The target is PTS Man IIA from Lactobacillus, a component of a mannose-family sugar uptake system. The binding site is mostly helical, with neighbouring loops, and mixes hydrophobic and polar side chains. The binder is a nanobody, numbered sequentially along its chain. All structures and binding effects here are computed, not measured, and may be mistaken.

Target sequence, possibly a single domain: MVQVLICTHEEMAVGVKKTAEFIMGPQKNLHAIAAYTDEHLDYQKMIAEFLAKHSSEPVVVLTDILGGSVNTTLGKMLDQYQNLHIISGVNLPMIVQLLLSNEKTLDETIQKTIAEAKNGIQYVNQTLTKQTSSLSDDF

Starting nanobody: QVQLVESGGGLVQAGGSLRLSCAASGFTFRIFATAWYRQAPGKEREWVAAIAISTGGTKYADSVKGRFTISRDNAKNTVYLQMNSLKPEDTAVYYCYVFSYGSYWGQGTQVTVSA

Here is the predicted structure of the unmutated complex.
Amino acid sequence: MVQVLICTHEEMAVGVKKTAEFIMGPQKNLHAIAAYTDEHLDYQKMIAEFLAKHSSEPVVVLTDILGGSVNTTLGKMLDQYQNLHIISGVNLPMIVQLLLSNEKTLDETIQKTIAEAKNGIQYVNQTLTKQTSSLSDDF
Amino acid sequence: QVQLVESGGGLVQAGGSLRLSCAASGFTFRIFATAWYRQAPGKEREWVAAIAISTGGTKYADSVKGRFTISRDNAKNTVYLQMNSLKPEDTAVYYCYVFSYGSYWGQGTQVTVSA
């Protein structure tokens, strides 16, 4: 089973996990670490222990900011943990797609997850204007 | 104007089957996922199943695994819940939930399973 770990600066990870589970129901393979909080003082050690516990399973870690301290810390761990996979820029469409994926390979899963995450980011004002104009053109 | 219309509820004997439908209309944004919830009298609303609309990926609550199947027809903007081997404890109002730009709930459809 693919393990999904959300790891962000501060409480973002906890909030995003809670929202994802509201949409998806409880998920045994969805976890959150809120780096730089009292409960997760040594998040690097916590991640290393998680990777070791799940050494026979893929672990996909979702981070908040590309190149942020959480992201770069995880990047340095890639040589030690063959089951570690990292995606930056977490959002709800990313989590939903990752948890519901039925792809044959992890690489296909990750690629589709990234595509769905990007597709969920839109300038809504423009999207609504384009749809209205398209409908008008149909007449 | 966004509308979610559930249908297919009713009275069925234990061991029977029902197929619920949730027809979505008026959405201007992509629907990412749809879920079914249920609420029995005097109980909290509980999650039953979800489907990712673009990929067809599915998840089920442990209490319904192997008995219920969620599916979609994107051309009709409709999601289905096939409920087989129904039990009296499946008696509830079933609600459709849509994850899109916002959170949208249907009005619910009653399912009653008699012993």

The site includes the target's F22 to N29, P93 to N102, and the helical residues K112 and E116. Each mutant is built on, and compared with, the current lead, which is initially the starting nanobody.

## Position 50

Predicted gain, loss or no change from A50→I?

Result: No change, so the current lead stays. In CDR2, alanine only grazes the target's I23, M24 and L100. Isoleucine could suit these hydrophobic neighbours, but the mutant has no reliable pose to show whether it reaches them.

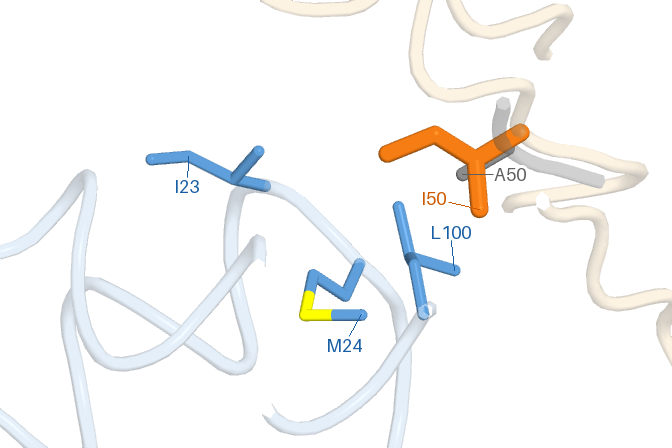
A50→I beside target I23, M24 and L100, with the old side chain gray, the new one orange and target residues blue. Only one of the repeated predictions is pictured each time, with dashes for its possible hydrogen bonds; a bond that most other predictions lack is treated as absent in the text.

## Position 58

Suppose we drop T58→H. Would we miss a better predicted binder?

Result: Yes, it is predicted to bind better and becomes the current lead. Both side chains at this CDR2 position merely brush target L100, so local contacts do not explain the gain. Elsewhere, binder Y37 gains a hydrogen bond to target I23's backbone and binder K59 one to target N29, while some contacts, including binder T28's bond to target Q131, disappear.

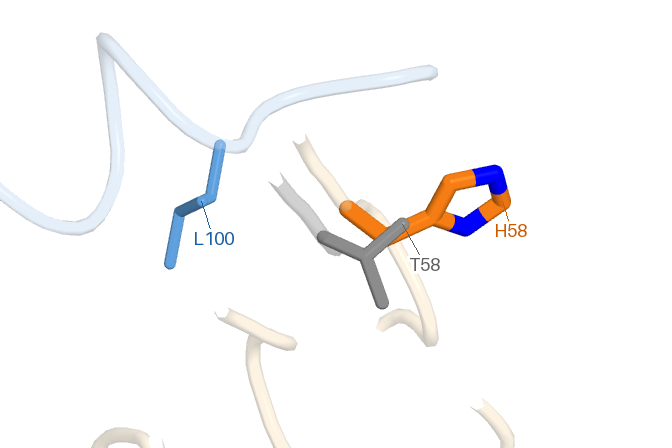
T58→H beside target L100.

## Position 56

If the binder carried G56→D, would its predicted binding get stronger?

Result: No, it would weaken, so we keep glycine. This CDR2 residue lightly touches target N102, and the mutant cannot be placed with confidence. Perhaps the loop needs glycine's flexibility or tolerates a negative charge poorly.

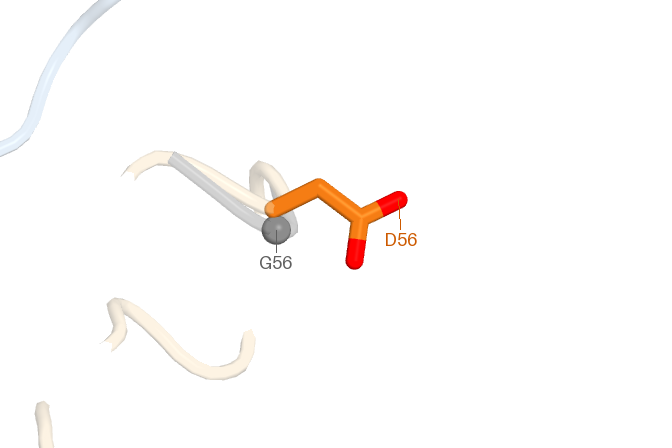
G56→D, with no target residue close enough to be drawn.

## Position 57

What is the predicted binding outcome of G57→Y?

Result: A reduction, and the current lead stands. Glycine in CDR2 just reaches target L100 and N102, whereas the tyrosine mutant has no dependable pose. A large ring may not fit where the loop approaches the target.

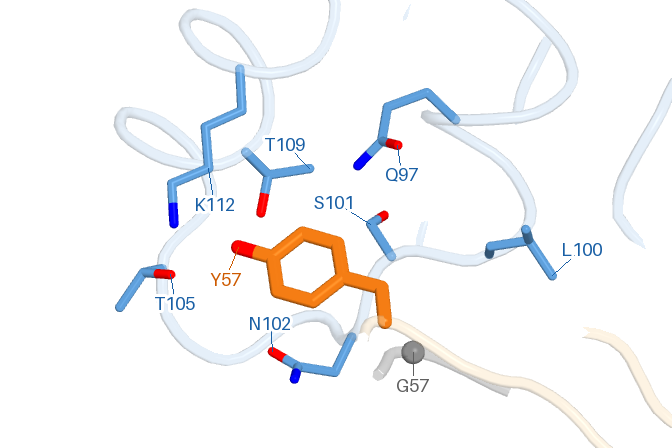
G57→Y among target residues including Q97, L100, N102 and K112.

## Position 55

Does T55→I make this a weaker binder in the prediction?

Result: Yes, weaker, so threonine stays. It sits in CDR2, in slight contact with target Q97, E103 and K112. The mutant's pose is uncertain, but trading a hydroxyl for hydrocarbon plausibly suits these polar neighbours badly.

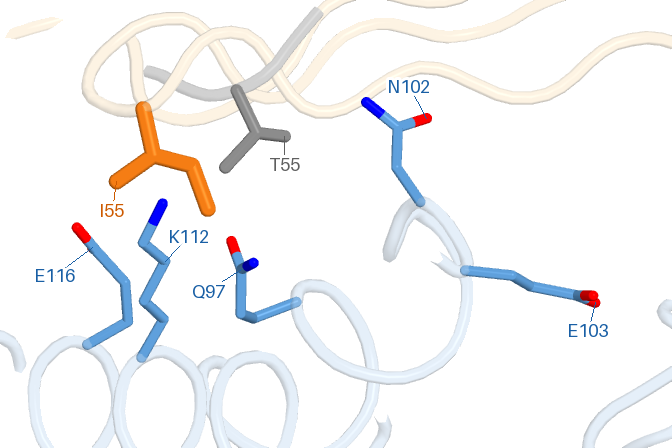
T55→I near target Q97, N102, E103, K112 and E116.

## Position 99

Is F99→L a predicted gain, a loss or no change?

Result: No change, and it is not adopted. In CDR3, phenylalanine rests against target I23, L92, P93 and V96, while leucine keeps only I23. Binder H58 picks up contact with target N102, and binder Y37 loses its bond to target F22's backbone. The ring's wider reach appears dispensable.

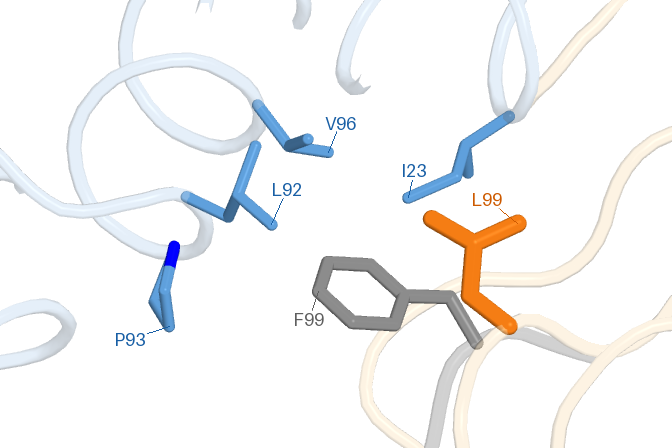
F99→L with target I23, L92, P93 and V96.

## Position 97

If we skip Y97→D, do we pass up better predicted binding?

Result: No, it is expected to bind about the same, so the current lead remains. The CDR3 tyrosine lies against target I23, whereas aspartate makes no lasting contact. New hydrogen bonds from binder R45 to target F22's backbone and from binder T28 to target Q131 may compensate.

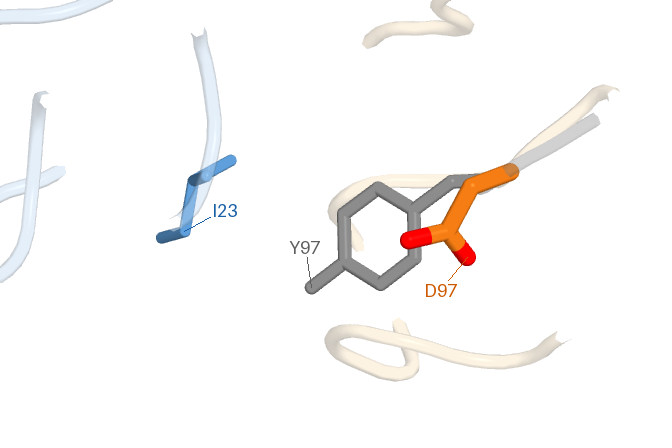
Y97→D beside target I23.

## Position 101

Would Y101→F strengthen the modelled binding?

Result: No, it would stay about the same, and we keep tyrosine. Without its hydroxyl, this CDR3 ring contacts target G120 instead of V124. Binder Y97 gains contact with target F22, and binder Y37 loses its bond to target I23's backbone. The hydroxyl seems to matter little.

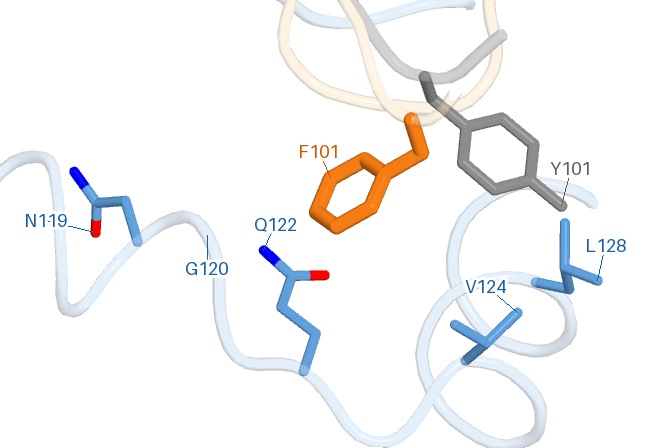
Y101→F near target N119, G120, Q122, V124 and L128.

## Positions 54 and 103

What binding outcome is predicted for S54→R + S103→N?

Result: An improvement, and both enter the current lead. In CDR2, serine's hydrogen bond to target E116 becomes an arginine salt bridge, with the long side chain also lying against that glutamate. In CDR3, position 103 goes from no stable contact to grazing target F22.

The pose shifts: binder R30 gives up its own salt bridge to E116, and binder F27, R30 and I31 meet target F139. The new charge pairing is attractive, but neither mutation is tested alone, so the credit belongs to the pair.

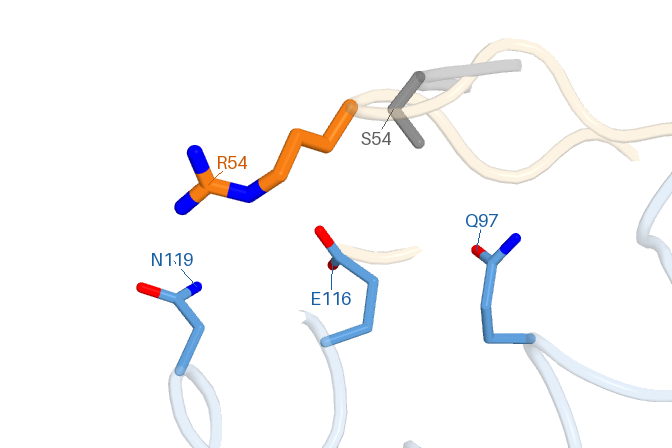
S54→R with target Q97, E116 and N119.

## Position 97

Is Y97→H predicted to weaken the binder?

Result: No, to strengthen it, making this the current lead. The CDR3 tyrosine by now only skims target F22 and I23, and histidine only skims I23. Binder F27 also loses target F139. A smaller ring may fit more comfortably, but the contacts do not account for the gain.

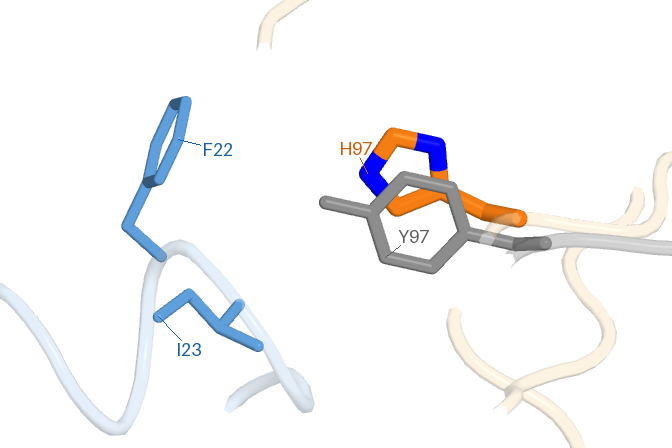
Y97→H beside target F22 and I23.

## Position 57

Gain, loss or no change in predicted binding from G57→W?

Result: A large loss, so glycine stays. Where glycine hardly meets target L100 and N102, tryptophan spreads from CDR2 over both, plus target Q97, S101, T109 and K112. However, binder H58 loses its packing and backbone hydrogen bond with target N102, and binder T55 stops packing against target Q97. As with tyrosine, bulk probably crowds the loop, so more contact need not mean a better fit.

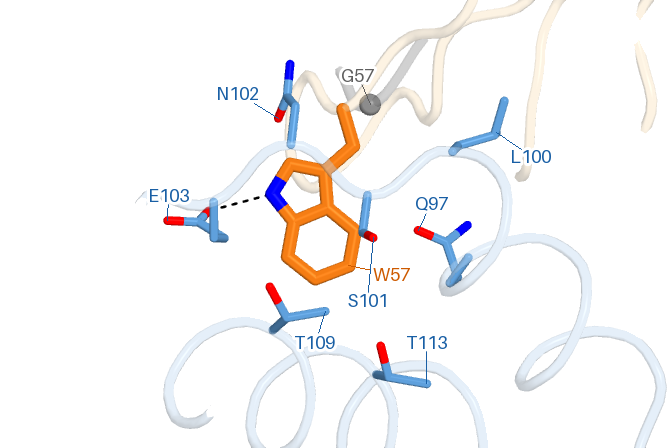
G57→W among target residues including Q97, L100, S101, N102 and T109.

## Position 53

Would leaving out I53→P cost us a better predicted binder?

Result: No, predicted binding declines sharply, so we leave it out. This CDR2 isoleucine has no persistent target contact, yet the mutant has no trustworthy pose. Proline restricts the backbone and removes an amide hydrogen, which may distort the loop that presents binder R54 and T55.

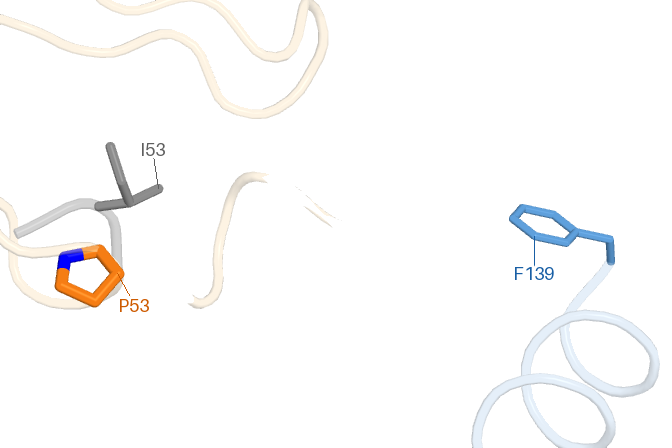
I53→P with target F139.

## Positions 54 and 55

If the binder carried R54→A + T55→S, would we expect stronger binding?

Result: No, much weaker, and neither is kept. In CDR2, alanine cannot form arginine's salt bridge to target E116. Threonine hydrogen-bonds to target Q97 and nestles against Q97, K112 and E116, while serine only brushes Q97 and K112. Binder K59 also loses packing with target Q27. Both truncations plausibly hurt, but their effects cannot be separated.

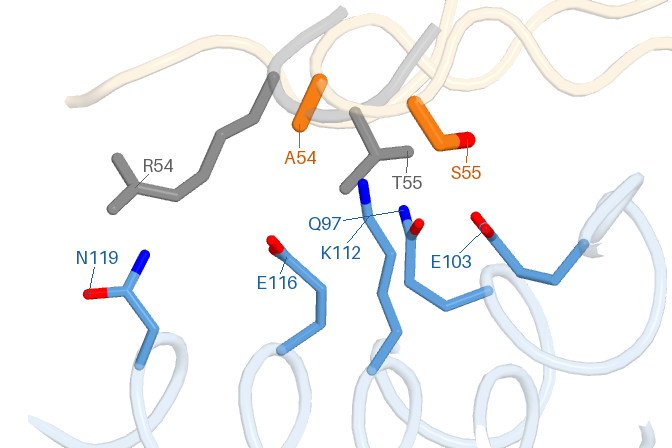
R54→A + T55→S near target Q97, E103, K112, E116 and N119.

## Position 99

What does the prediction give for F99→A?

Result: A large improvement, and a new current lead. Phenylalanine in CDR3 contacts target I23 and V96, while alanine sits against target F22 and I23 in a shifted pose. Binder F32 now reaches target I23, binder A50 settles on target M24, and binder W47 trades packing on M24 for target P26. Removing the ring seems to let the surfaces seat more closely, which leucine may have been too large to allow.

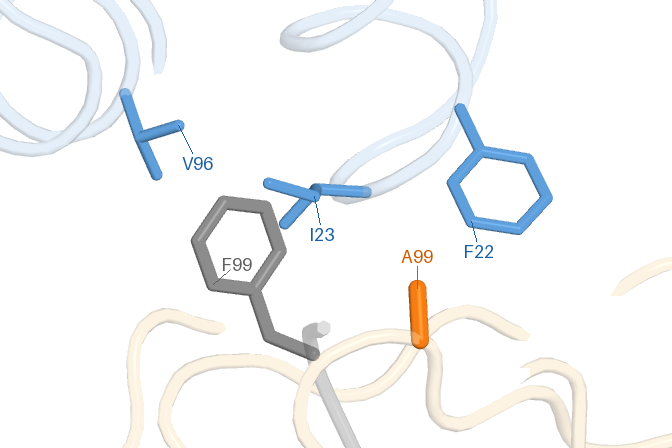
F99→A with target F22, I23 and V96.

## Position 55

Does T55→P leave us with a weaker predicted binder?

Result: Yes, much weaker, so threonine is retained. It bonds to target Q97 and fits against Q97, K112 and E116, whereas the mutant has no convincing pose. Like isoleucine, proline lacks the hydroxyl, and it may also bend CDR2 out of shape.

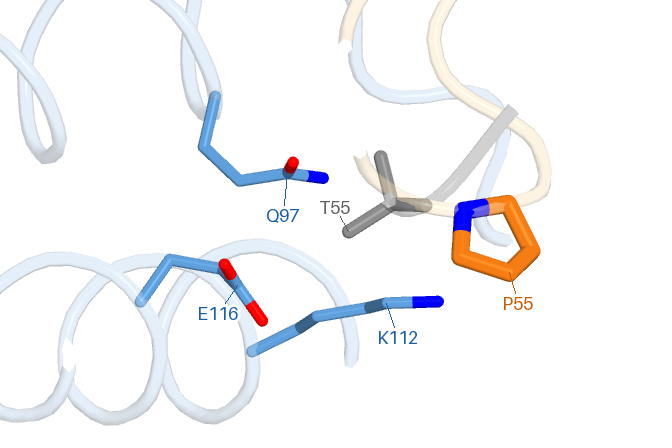
T55→P near target Q97, K112 and E116, with the mutant laid onto the earlier design's pose.

## Positions 35 and 57

Predicted gain, loss or no change from A35→E + G57→S?

Result: A large loss, and the current lead holds. A35 in CDR1 grazes target M24, and G57 in CDR2 grazes target L100 and N102. The mutant cannot be reliably placed. Glutamate may put a charge against a hydrophobic surface, or even serine may crowd position 57. Either or both could be responsible.

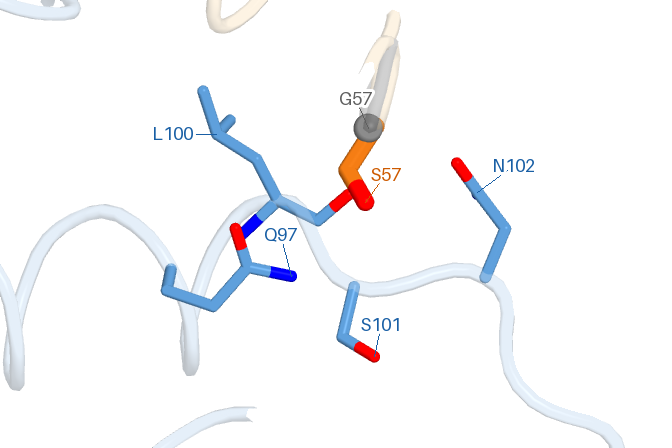
G57→S near target Q97, L100, S101 and N102, with the mutant laid onto the earlier design's pose.

## Position 50

Suppose we set A50→Y aside. Are we missing a better predicted binder?

Result: No, predicted binding falls steeply, so alanine stays. This CDR2 residue now fits against target M24 and L100, and the mutant has no credible pose. Isoleucine was neutral in an earlier, looser arrangement, but there is probably no room here for tyrosine.

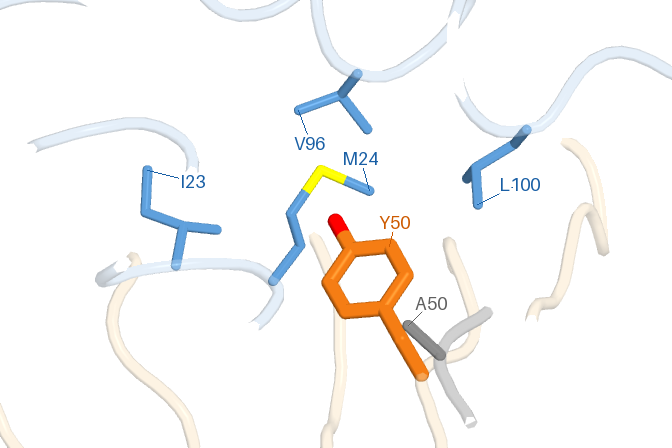
A50→Y with target I23, M24, V96 and L100.

## Position 99

With A99→I, would predicted binding get stronger?

Result: No, it would weaken greatly, so we keep alanine. Alanine in CDR3 touches target F22 and I23, but isoleucine retains only I23, and the pose moves. Binder F32 loses target I23 and binder W47 loses target G25 and P26. New contacts, including binder F29 with target T127 and Q131, evidently do not compensate. Like phenylalanine and leucine, isoleucine seems too bulky for the closer fit.

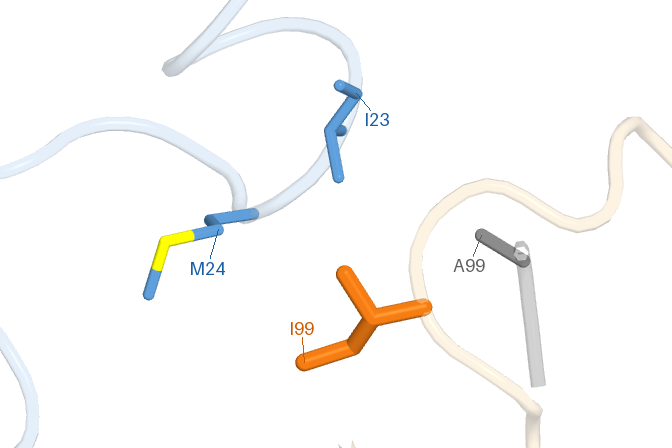
A99→I near target I23 and M24, with the old binder laid onto the new pose.

## What the target wants

The best design overall carries S54→R + T58→H + Y97→H + F99→A + S103→N. It is predicted to bind far better than the start, with a confidently modelled interface.

Final nanobody: QVQLVESGGGLVQAGGSLRLSCAASGFTFRIFATAWYRQAPGKEREWVAAIAIRTGGHKYADSVKGRFTISRDNAKNTVYLQMNSLKPEDTAVYYCHVASYGNYWGQGTQVTVSA

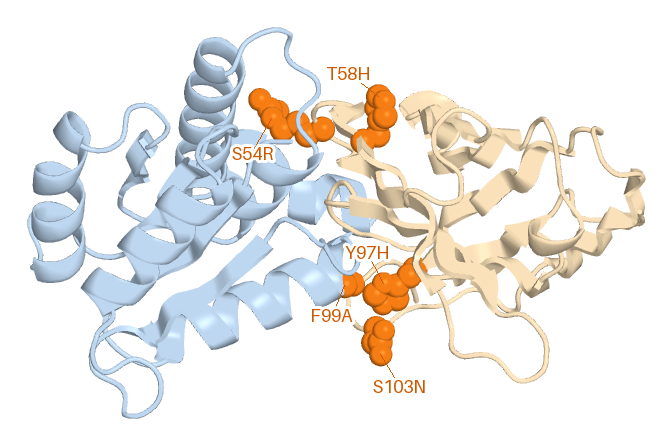
The final complex, with the target pale blue, the binder pale orange and side chains that differ from the start as orange spheres.

At the target's hydrophobic patch, the predictions favor small side chains: binder A99 against target F22 and I23, and binder A50 against target M24 and L100. Rings surround them, with binder F32 on target I23, P93 and V96, and binder W47 on target G25 and P26 while bonding to M24's backbone. Binder H97 and N103 also rest on target F22.

On the polar surfaces, they favor matched charges and hydrogen bonds. Binder R54 pairs with target E116, and binder T55 offers its hydroxyl near target Q97. Binder H58 bonds to target N102 and L100's backbone. Binder K59 bonds to target Q27 and N29, and binder D62 pairs with target K28, though neither of these binder residues was varied.

The predictions favor keeping glycine at binder positions 56 and 57, and avoiding proline at 53 or 55, isoleucine at 55, tyrosine at 50 and bulk at 99.